# Mutating a nanobody against a head decoration protein

Target, a head decoration protein from Pseudomonadota: MTVLTQPPGMGDVLKYELNPNFTRESVTLLAGAAYPVGAVLGRITASGKYKLATSGGTDGAQTAAAVLLYAVDATAADASALVVTRGPAIVSKAALVFDATVDDPAKTVTKHGQLTALGIIPRDTA

Starting nanobody: QVQLAESGGGLVQPGGSLRLSCSASGGTSGLNKMGWYRQAPGKQRELVASIYLNPSGFTNYADSVKGRFTISRDNVEKRVYLEMNNLKPEDTAVYYCNAQDDTTQYWGQGTQVTVSS

Modelled complex:
């Protein structure tokens, strides 16, 4: 029997959103991973699918383009996901998660800047 | 200042197992990620595994260790563990605990892991 728990939810990452009808989109996540709430995603130019945004690379996903609102298990197949792709929105810095290539604070700051350019403001939630 | 203390390294035969432990002390409340890097002689330091300290517990692994190594955490005590199974000679390296907050990375002094007959 699985014990019900309180996993991370949208409210742990999304702290403000002016108009969800504008800021949110349904996208496809690339198969091969389980994506947690707060995952910072990039868009692969060739397919239009999203994966964890990388530091480096040339497929388009090296630029942060969205933040994941609900956990999605795409390990076996591509999966639909609800994301924030634009502001005005505020997300919790502490709740974000990144691809393994984003492995130091300077690279994390770069991703924060990329989100800020979309109007998605990463903020300390104290 | 965050201070990291590693333990659990040593000499092991191929196919063997080791468990590394790292504890963080000092001003640890801002830490958001911990993990393990390794450096073999003549090579650059590389990520082995990392784990987020936020509620997601999201983990990353180097491709070379997937399926053999498992990272886990104790968020209350700010400790991380690396279970290393089916060790191979190419896993021989100094293993460094790593932690980071929003601005700074912190490193342990390293613990030697040697996989040899």
């Amino acid at each position: 029997m699985t014990v019900l728990t309180q996993p991370p939810g949208m409210g742990d990452v999304l702290k403000y959103e002016l108009n969800p009808n504008f800021t949110r989109e349904s996208v496809t996540l690339l198969a091969g991973a389980a994506y947690p709430v707060g995952a910072v995603l990039g868009r692969i130019t060739a397919s239009g699918k999203y994966k964890l945004a990388t530091s480096g690379g040339t497929d388009g996903a090296q630029t942060a383009a969205a933040v994941l609102l609900y956990a999605v298990d795409a390990t076996a197949a591509d999966a639909s996901a609800l994301v924030v792709t634009r502001g005005p929105a505020i997300v919790s810095k502490a709740a974000l998660v990144f691809d393994a290539t984003v492995d130091d604070p300077a690279k994390t700051v770069t991703k924060h800047g990329q989100l800020t350019a979309l109007g998605i403001i990463p903020r300390d939630t104290a | 200042q965050v201070q990291l203390a590693e333990s659990g390294g040593g000499l092991v035969q191929p196919g063997g197992s080791l468990r590394l432990s790292c504890s963080a002390s000092g001003g640890t409340s801002g830490l958001n990620k911990m993990g393990w890097y390794r450096q073999a002689p003549g090579k650059q330091r590389e990520l082995v595994a990392s784990i987020y300290l936020n509620p997601s517990g999201f983990t990353n692994y180097a491709d070379s260790v997937k399926g053999r190594f498992t990272i886990s955490r104790d968020n209350v005590e700010k400790r991380v563990y690396l279970e290393m199974n089916n060790l191979k000679p190419e896993d021989t390296a100094v293993y460094y605990c790593n932690a980071q907050d929003d601005t700074t990375q912190y490193w342990g002094q390293g613990t030697q892991v040697t996989v040899s007959s």

The site consists mainly of target loops and helices, including P8, P36 and the stretch from K93 to P105. The nanobody meets it with its three CDR loops and some framework. Numbering runs sequentially along each chain, not by an antibody scheme. All structures here are predicted, and every verdict on binding is computed from them rather than measured.

Each variant is built on the current lead, the best design so far, and compared with it.

## S to T at position 56

Problem: Binder S56, in CDR2, only grazes target P8, P36 and V97. Is a variant with T here predicted to improve on the starting design?

Solution: No, it is a large predicted step backward. The variant has no reliable pose, and the old contacts do not explain why one extra methyl group costs so much.

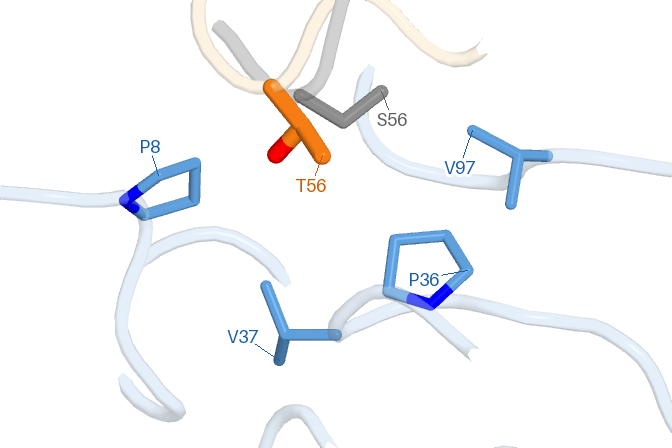
S to T at position 56, overlaid on the earlier pose near target P8, P36 and V97, with the old side chain gray, the new one orange and target residues blue. Here and below, any dashes link polar atoms that lie close in one sampled model; the discussion ignores those that don't recur across predictions.

## P to G at position 55 and F to L at position 58

Problem: In CDR2, binder P55 rests against target P8, and F58 against target P36, L52 and V97. Does changing them to G and L weaken the predicted interaction?

Solution: Yes, greatly, and no dependable pose emerges. Glycine may loosen the loop and leucine offers less nonpolar surface, but their effects cannot be separated.

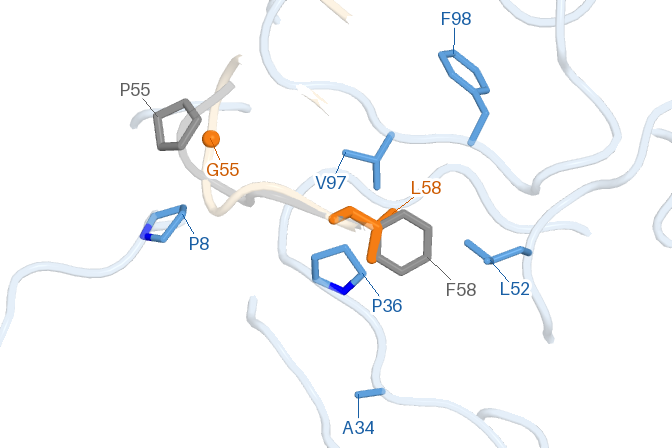
P to G at position 55 and F to L at position 58, overlaid on the earlier pose near target P8, P36, L52 and V97.

## N to R at position 32

Problem: Binder N32, in CDR1, has no consistent target contact. Would R be expected to bind better or worse?

Solution: Better, by prediction, and this variant becomes the current lead. R32 lies against target A94 and forms a salt bridge with target D124, so length and positive charge probably both help. Binder Q100 also takes over from Q105 in hydrogen bonding to the target's D103 backbone.

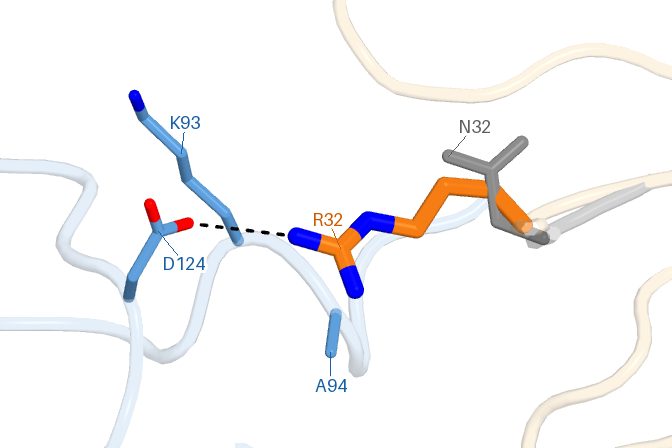
N to R at position 32, with target K93, A94 and D124.

## F to Y at position 58

Problem: Binder F58 sits against target P36, L52 and V97. Does Y impair predicted binding?

Solution: Yes, predicted binding is impaired. Y58 keeps target P36 and V97 but loses L52, suggesting that its hydroxyl fits poorly in this nonpolar patch.

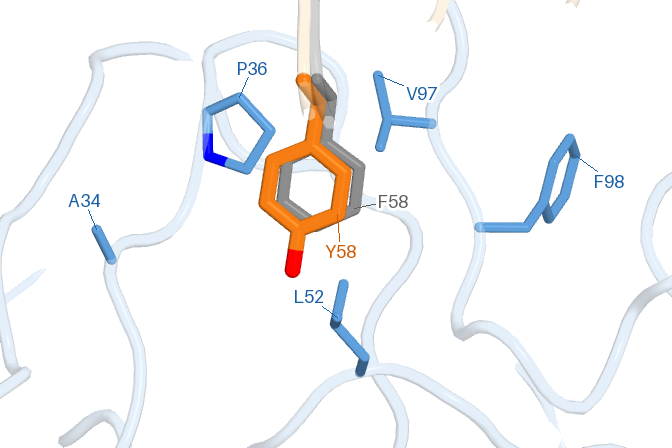
F to Y at position 58, with target P36, L52 and V97.

## Y to V at position 52

Problem: Binder Y52, in CDR2, leans on target V97 and hydrogen bonds to the target's F98 backbone. Is V deleterious to predicted binding?

Solution: Yes, severely so in the model. V52 makes no lasting target contact, probably because it is too short and has no polar tip.

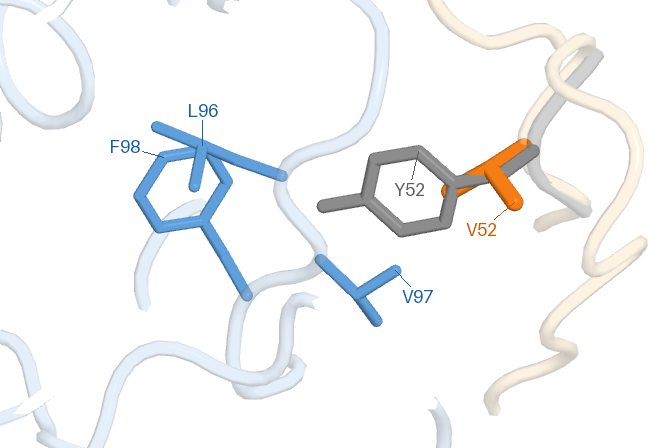
Y to V at position 52, with target L96, V97 and F98.

## P to K at position 55

Problem: Binder P55 touches target P8. Choose one label for the predicted effect of K: beneficial, detrimental or neutral.

Solution: Beneficial, and the mutation joins R32 in the current lead. K55 retains the contact with target P8 and reaches target D12, forming a salt bridge that likely explains the gain. Binder Q100 also settles against target D104.

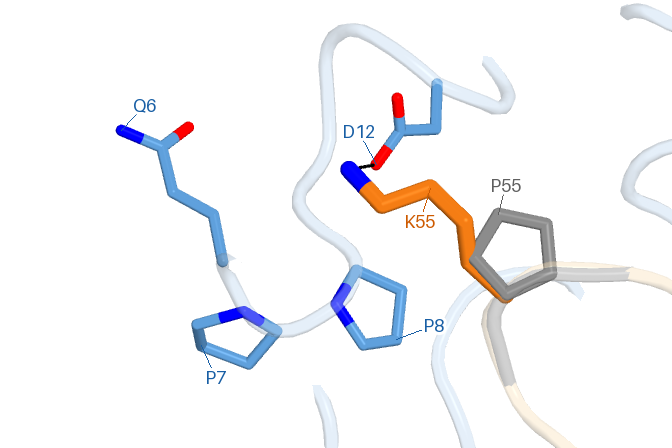
P to K at position 55, with target Q6, P8 and D12.

## Y to L at position 52

Problem: Binder Y52 contacts target V97 and the F98 backbone. Is the L variant a predicted improvement over the current lead?

Solution: No, it is predicted to fall far behind, with no trustworthy pose. Leucine is longer than valine but equally unable to hydrogen bond through its side chain, so nonpolar bulk alone seems insufficient.

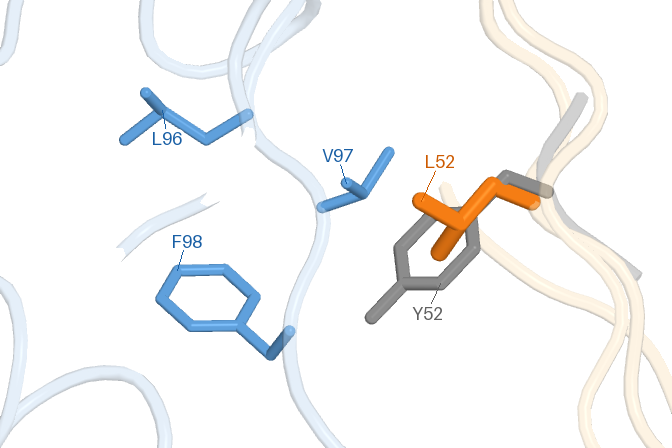
Y to L at position 52, overlaid on the earlier pose near target V97 and F98.

## Y to F at position 52 and D to Y at position 102

Problem: Binder Y52 bonds to the target's F98 backbone and touches V97, while binder D102, in CDR3, lies near the like-charged target D124. Do F and Y, respectively, weaken the modelled interaction?

Solution: Yes, sharply, leaving the pose uncertain. Losing the hydroxyl at 52 is a plausible cause, but the bulky ring at 102 could also be responsible.

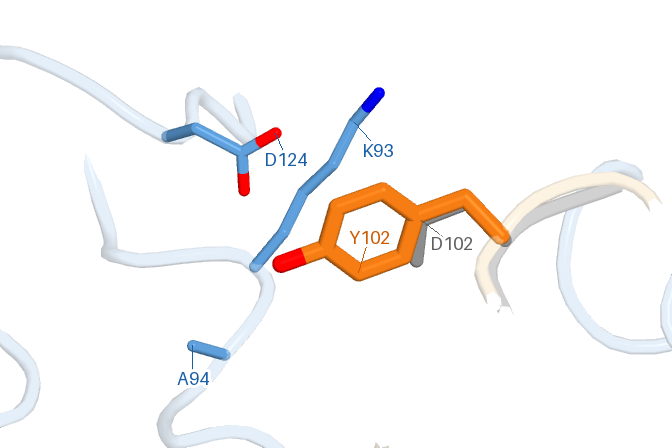
D to Y at position 102, overlaid on the earlier pose near target K93, A94 and D124.

## N to Y at position 54

Problem: Binder N54, in CDR2, hydrogen bonds to the backbone of target A94, A95 and L96. Would Y be expected to bind better or worse?

Solution: Far worse, by prediction. Y54 touches target D12, A94 and A95 and hydrogen bonds to D12, but the backbone bonds vanish. A compact amide apparently suits this stretch better than a large ring.

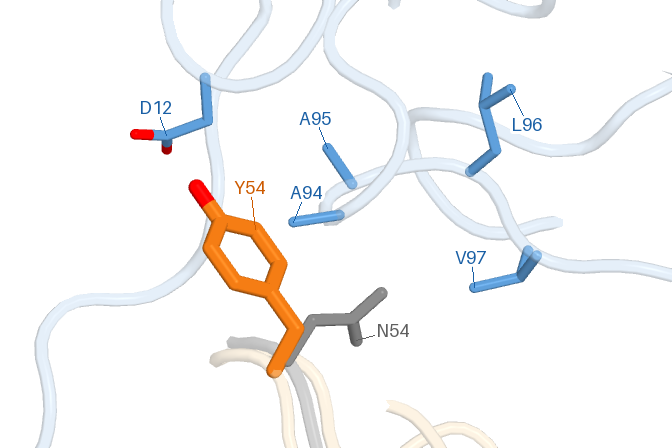
N to Y at position 54, with target D12, A94, A95 and L96.

## Q to L at position 105

Problem: Binder Q105, in CDR3, lies against target D104 and P105. Does L impair predicted binding?

Solution: No, predicted binding is left about the same, and the current lead keeps Q105. L105 touches the same residues, so the amide seems dispensable. Binder Y37, N54 and N60 lose hydrogen bonds to the backbone of target D103, A95 and F98, respectively, without evident cost.

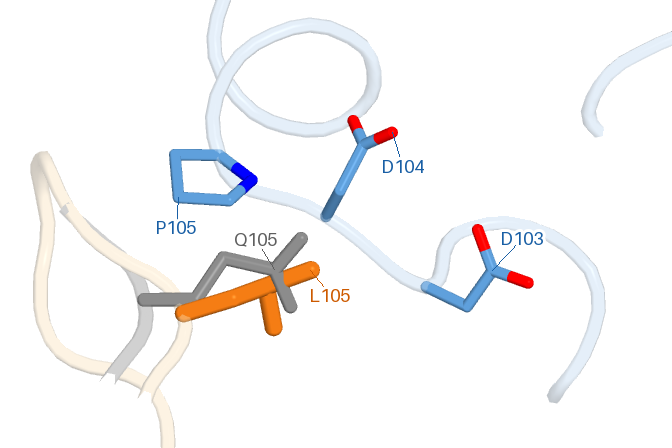
Q to L at position 105, with target D103, D104 and P105.

## R to I at position 32 and F to I at position 58

Problem: Binder R32 touches target A94 and pairs with D124, and binder F58 covers target P36, L52 and V97. Is I at both positions deleterious to predicted binding?

Solution: Yes, strongly, and the model finds no convincing pose. A charge and an aromatic ring disappear together, and either loss could matter.

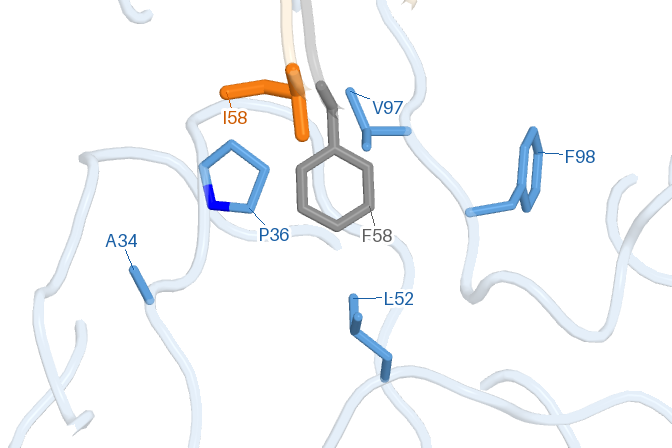
F to I at position 58, with target P36, L52 and V97.

## F to H at position 58

Problem: Binder F58 contacts target P36, L52 and V97. Is H predicted to be beneficial, detrimental or neutral?

Solution: Highly detrimental in the model. Like tyrosine, H58 keeps target P36 and V97 but loses L52, again suggesting that a polar ring is unsuitable. Binder N54 also loses its backbone bonds to target A95 and L96, and binder N60 its bond to F98.

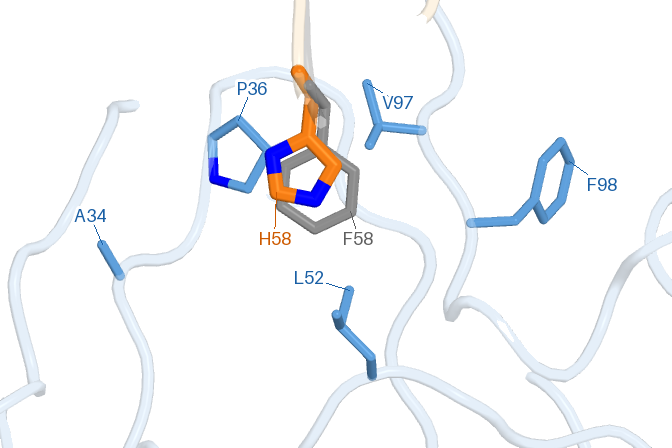
F to H at position 58, with target P36, L52 and V97.

## S to T at position 56 and D to E at position 101

Problem: Binder S56 brushes target P8, P36 and V97, and binder D101, in CDR3, brushes target P105. Is a variant with T and E, respectively, a predicted improvement over the current lead?

Solution: Yes, it is a predicted improvement, and both mutations carry forward. T56 packs against target P8 and P36, E101 still only skims target P105, and binder L47 gains contact with target A100.

Threonine's methyl group may fill space beside the prolines, yet the same mutation fares very badly in the starting design. R32, K55 or E101 may make the difference, and neither new mutation can be credited alone.

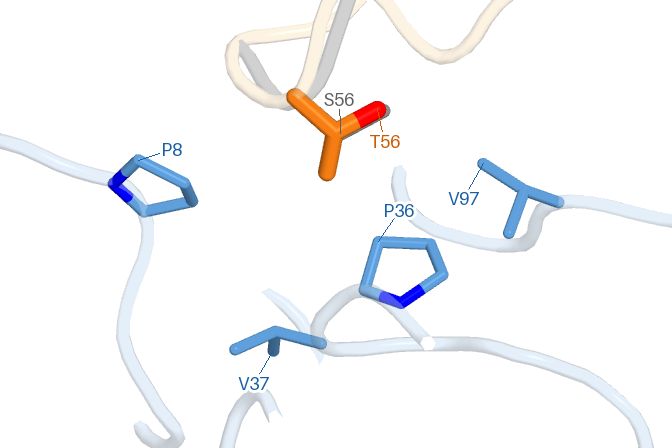
S to T at position 56, with target P8, P36 and V97.

## Y to E at position 52

Problem: Binder Y52 rests on target V97 and bonds to the F98 backbone. Does E weaken the predicted interaction?

Solution: Yes, it weakens in the model. E52 still touches target V97 but loses the hydrogen bond, probably because it cannot donate one as tyrosine does. New contacts, from binder T56 to target V97 and a salt bridge from binder D102 to target K93, do not compensate.

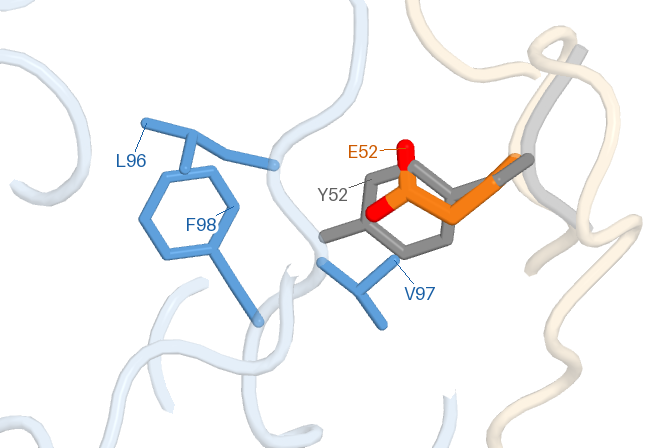
Y to E at position 52, with target L96, V97 and F98.

## Y to W at position 52 and T to I at position 56

Problem: Binder Y52 engages target V97 and F98, and binder T56 meets target P8 and P36. Would W and I, respectively, be expected to bind better or worse?

Solution: Much worse, by prediction, with no credible pose. Both side chains grow and lose a hydroxyl, so crowding or lost hydrogen bonding is possible at either position.

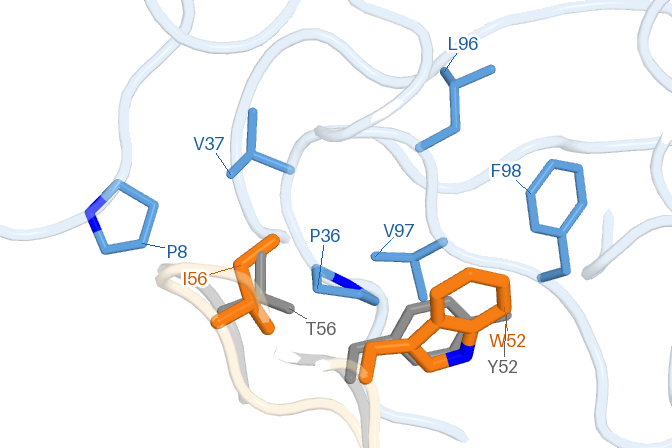
Y to W at position 52 and T to I at position 56, overlaid on the earlier pose near target P8, P36, V97 and F98.

## R to F at position 32

Problem: Binder R32 lies on target A94 and forms a salt bridge with D124. Does F impair predicted binding?

Solution: Yes, predicted binding suffers. F32 gives up both contacts and merely grazes target T108, supporting the idea that a long, positive side chain matters here. Binder L47 leaves target A100, and binder N54 loses its bonds to target A95 and L96. Binder Q100 gains a hydrogen bond to target T108 and binder D102 a salt bridge with target K93, but these fall short.

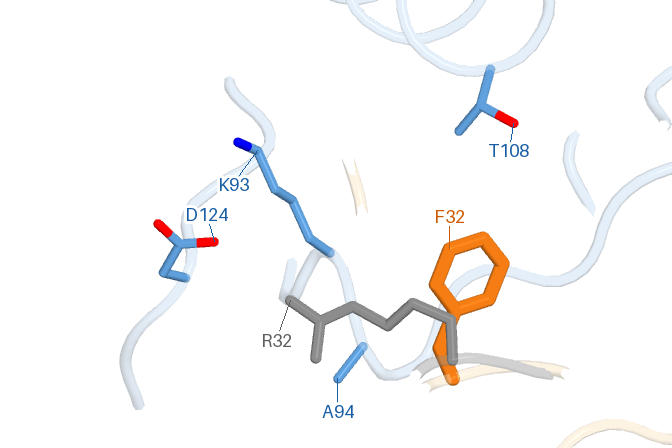
R to F at position 32, with target A94, T108 and D124.

## The final design

The best design overall carries N to R at position 32, P to K at position 55, S to T at position 56 and D to E at position 101. It is predicted to bind far better than the start, with a confidently modelled interface.

Final sequence: QVQLAESGGGLVQPGGSLRLSCSASGGTSGLRKMGWYRQAPGKQRELVASIYLNKTGFTNYADSVKGRFTISRDNVEKRVYLEMNNLKPEDTAVYYCNAQEDTTQYWGQGTQVTVSS

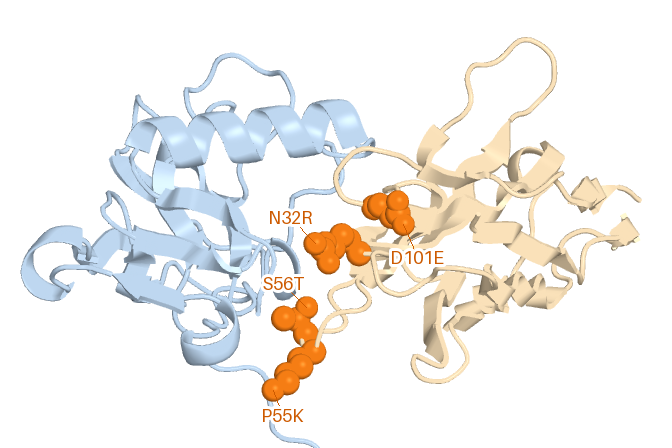
The final complex, with the target pale blue, the binder pale orange and the mutated side chains as orange spheres.

## What this target wants

The predictions favor long, positive side chains at binder positions 32 and 55, reaching target D124 and D12. They favor Y52 and N54 for hydrogen bonds to the target backbone between A94 and F98, and the nonpolar ring of F58 against target P36, L52 and V97. Binder K33, Y37, N60 and Q100 add backbone bonds, though none is tested by mutation.

Binder T56 is favored only alongside R32, K55 and E101, while position 105 tolerates either Q or L. The predictions argue against replacing Y52, putting a large ring at 54, using a polar ring at 58, or trading the charge at 32 for a nonpolar side chain.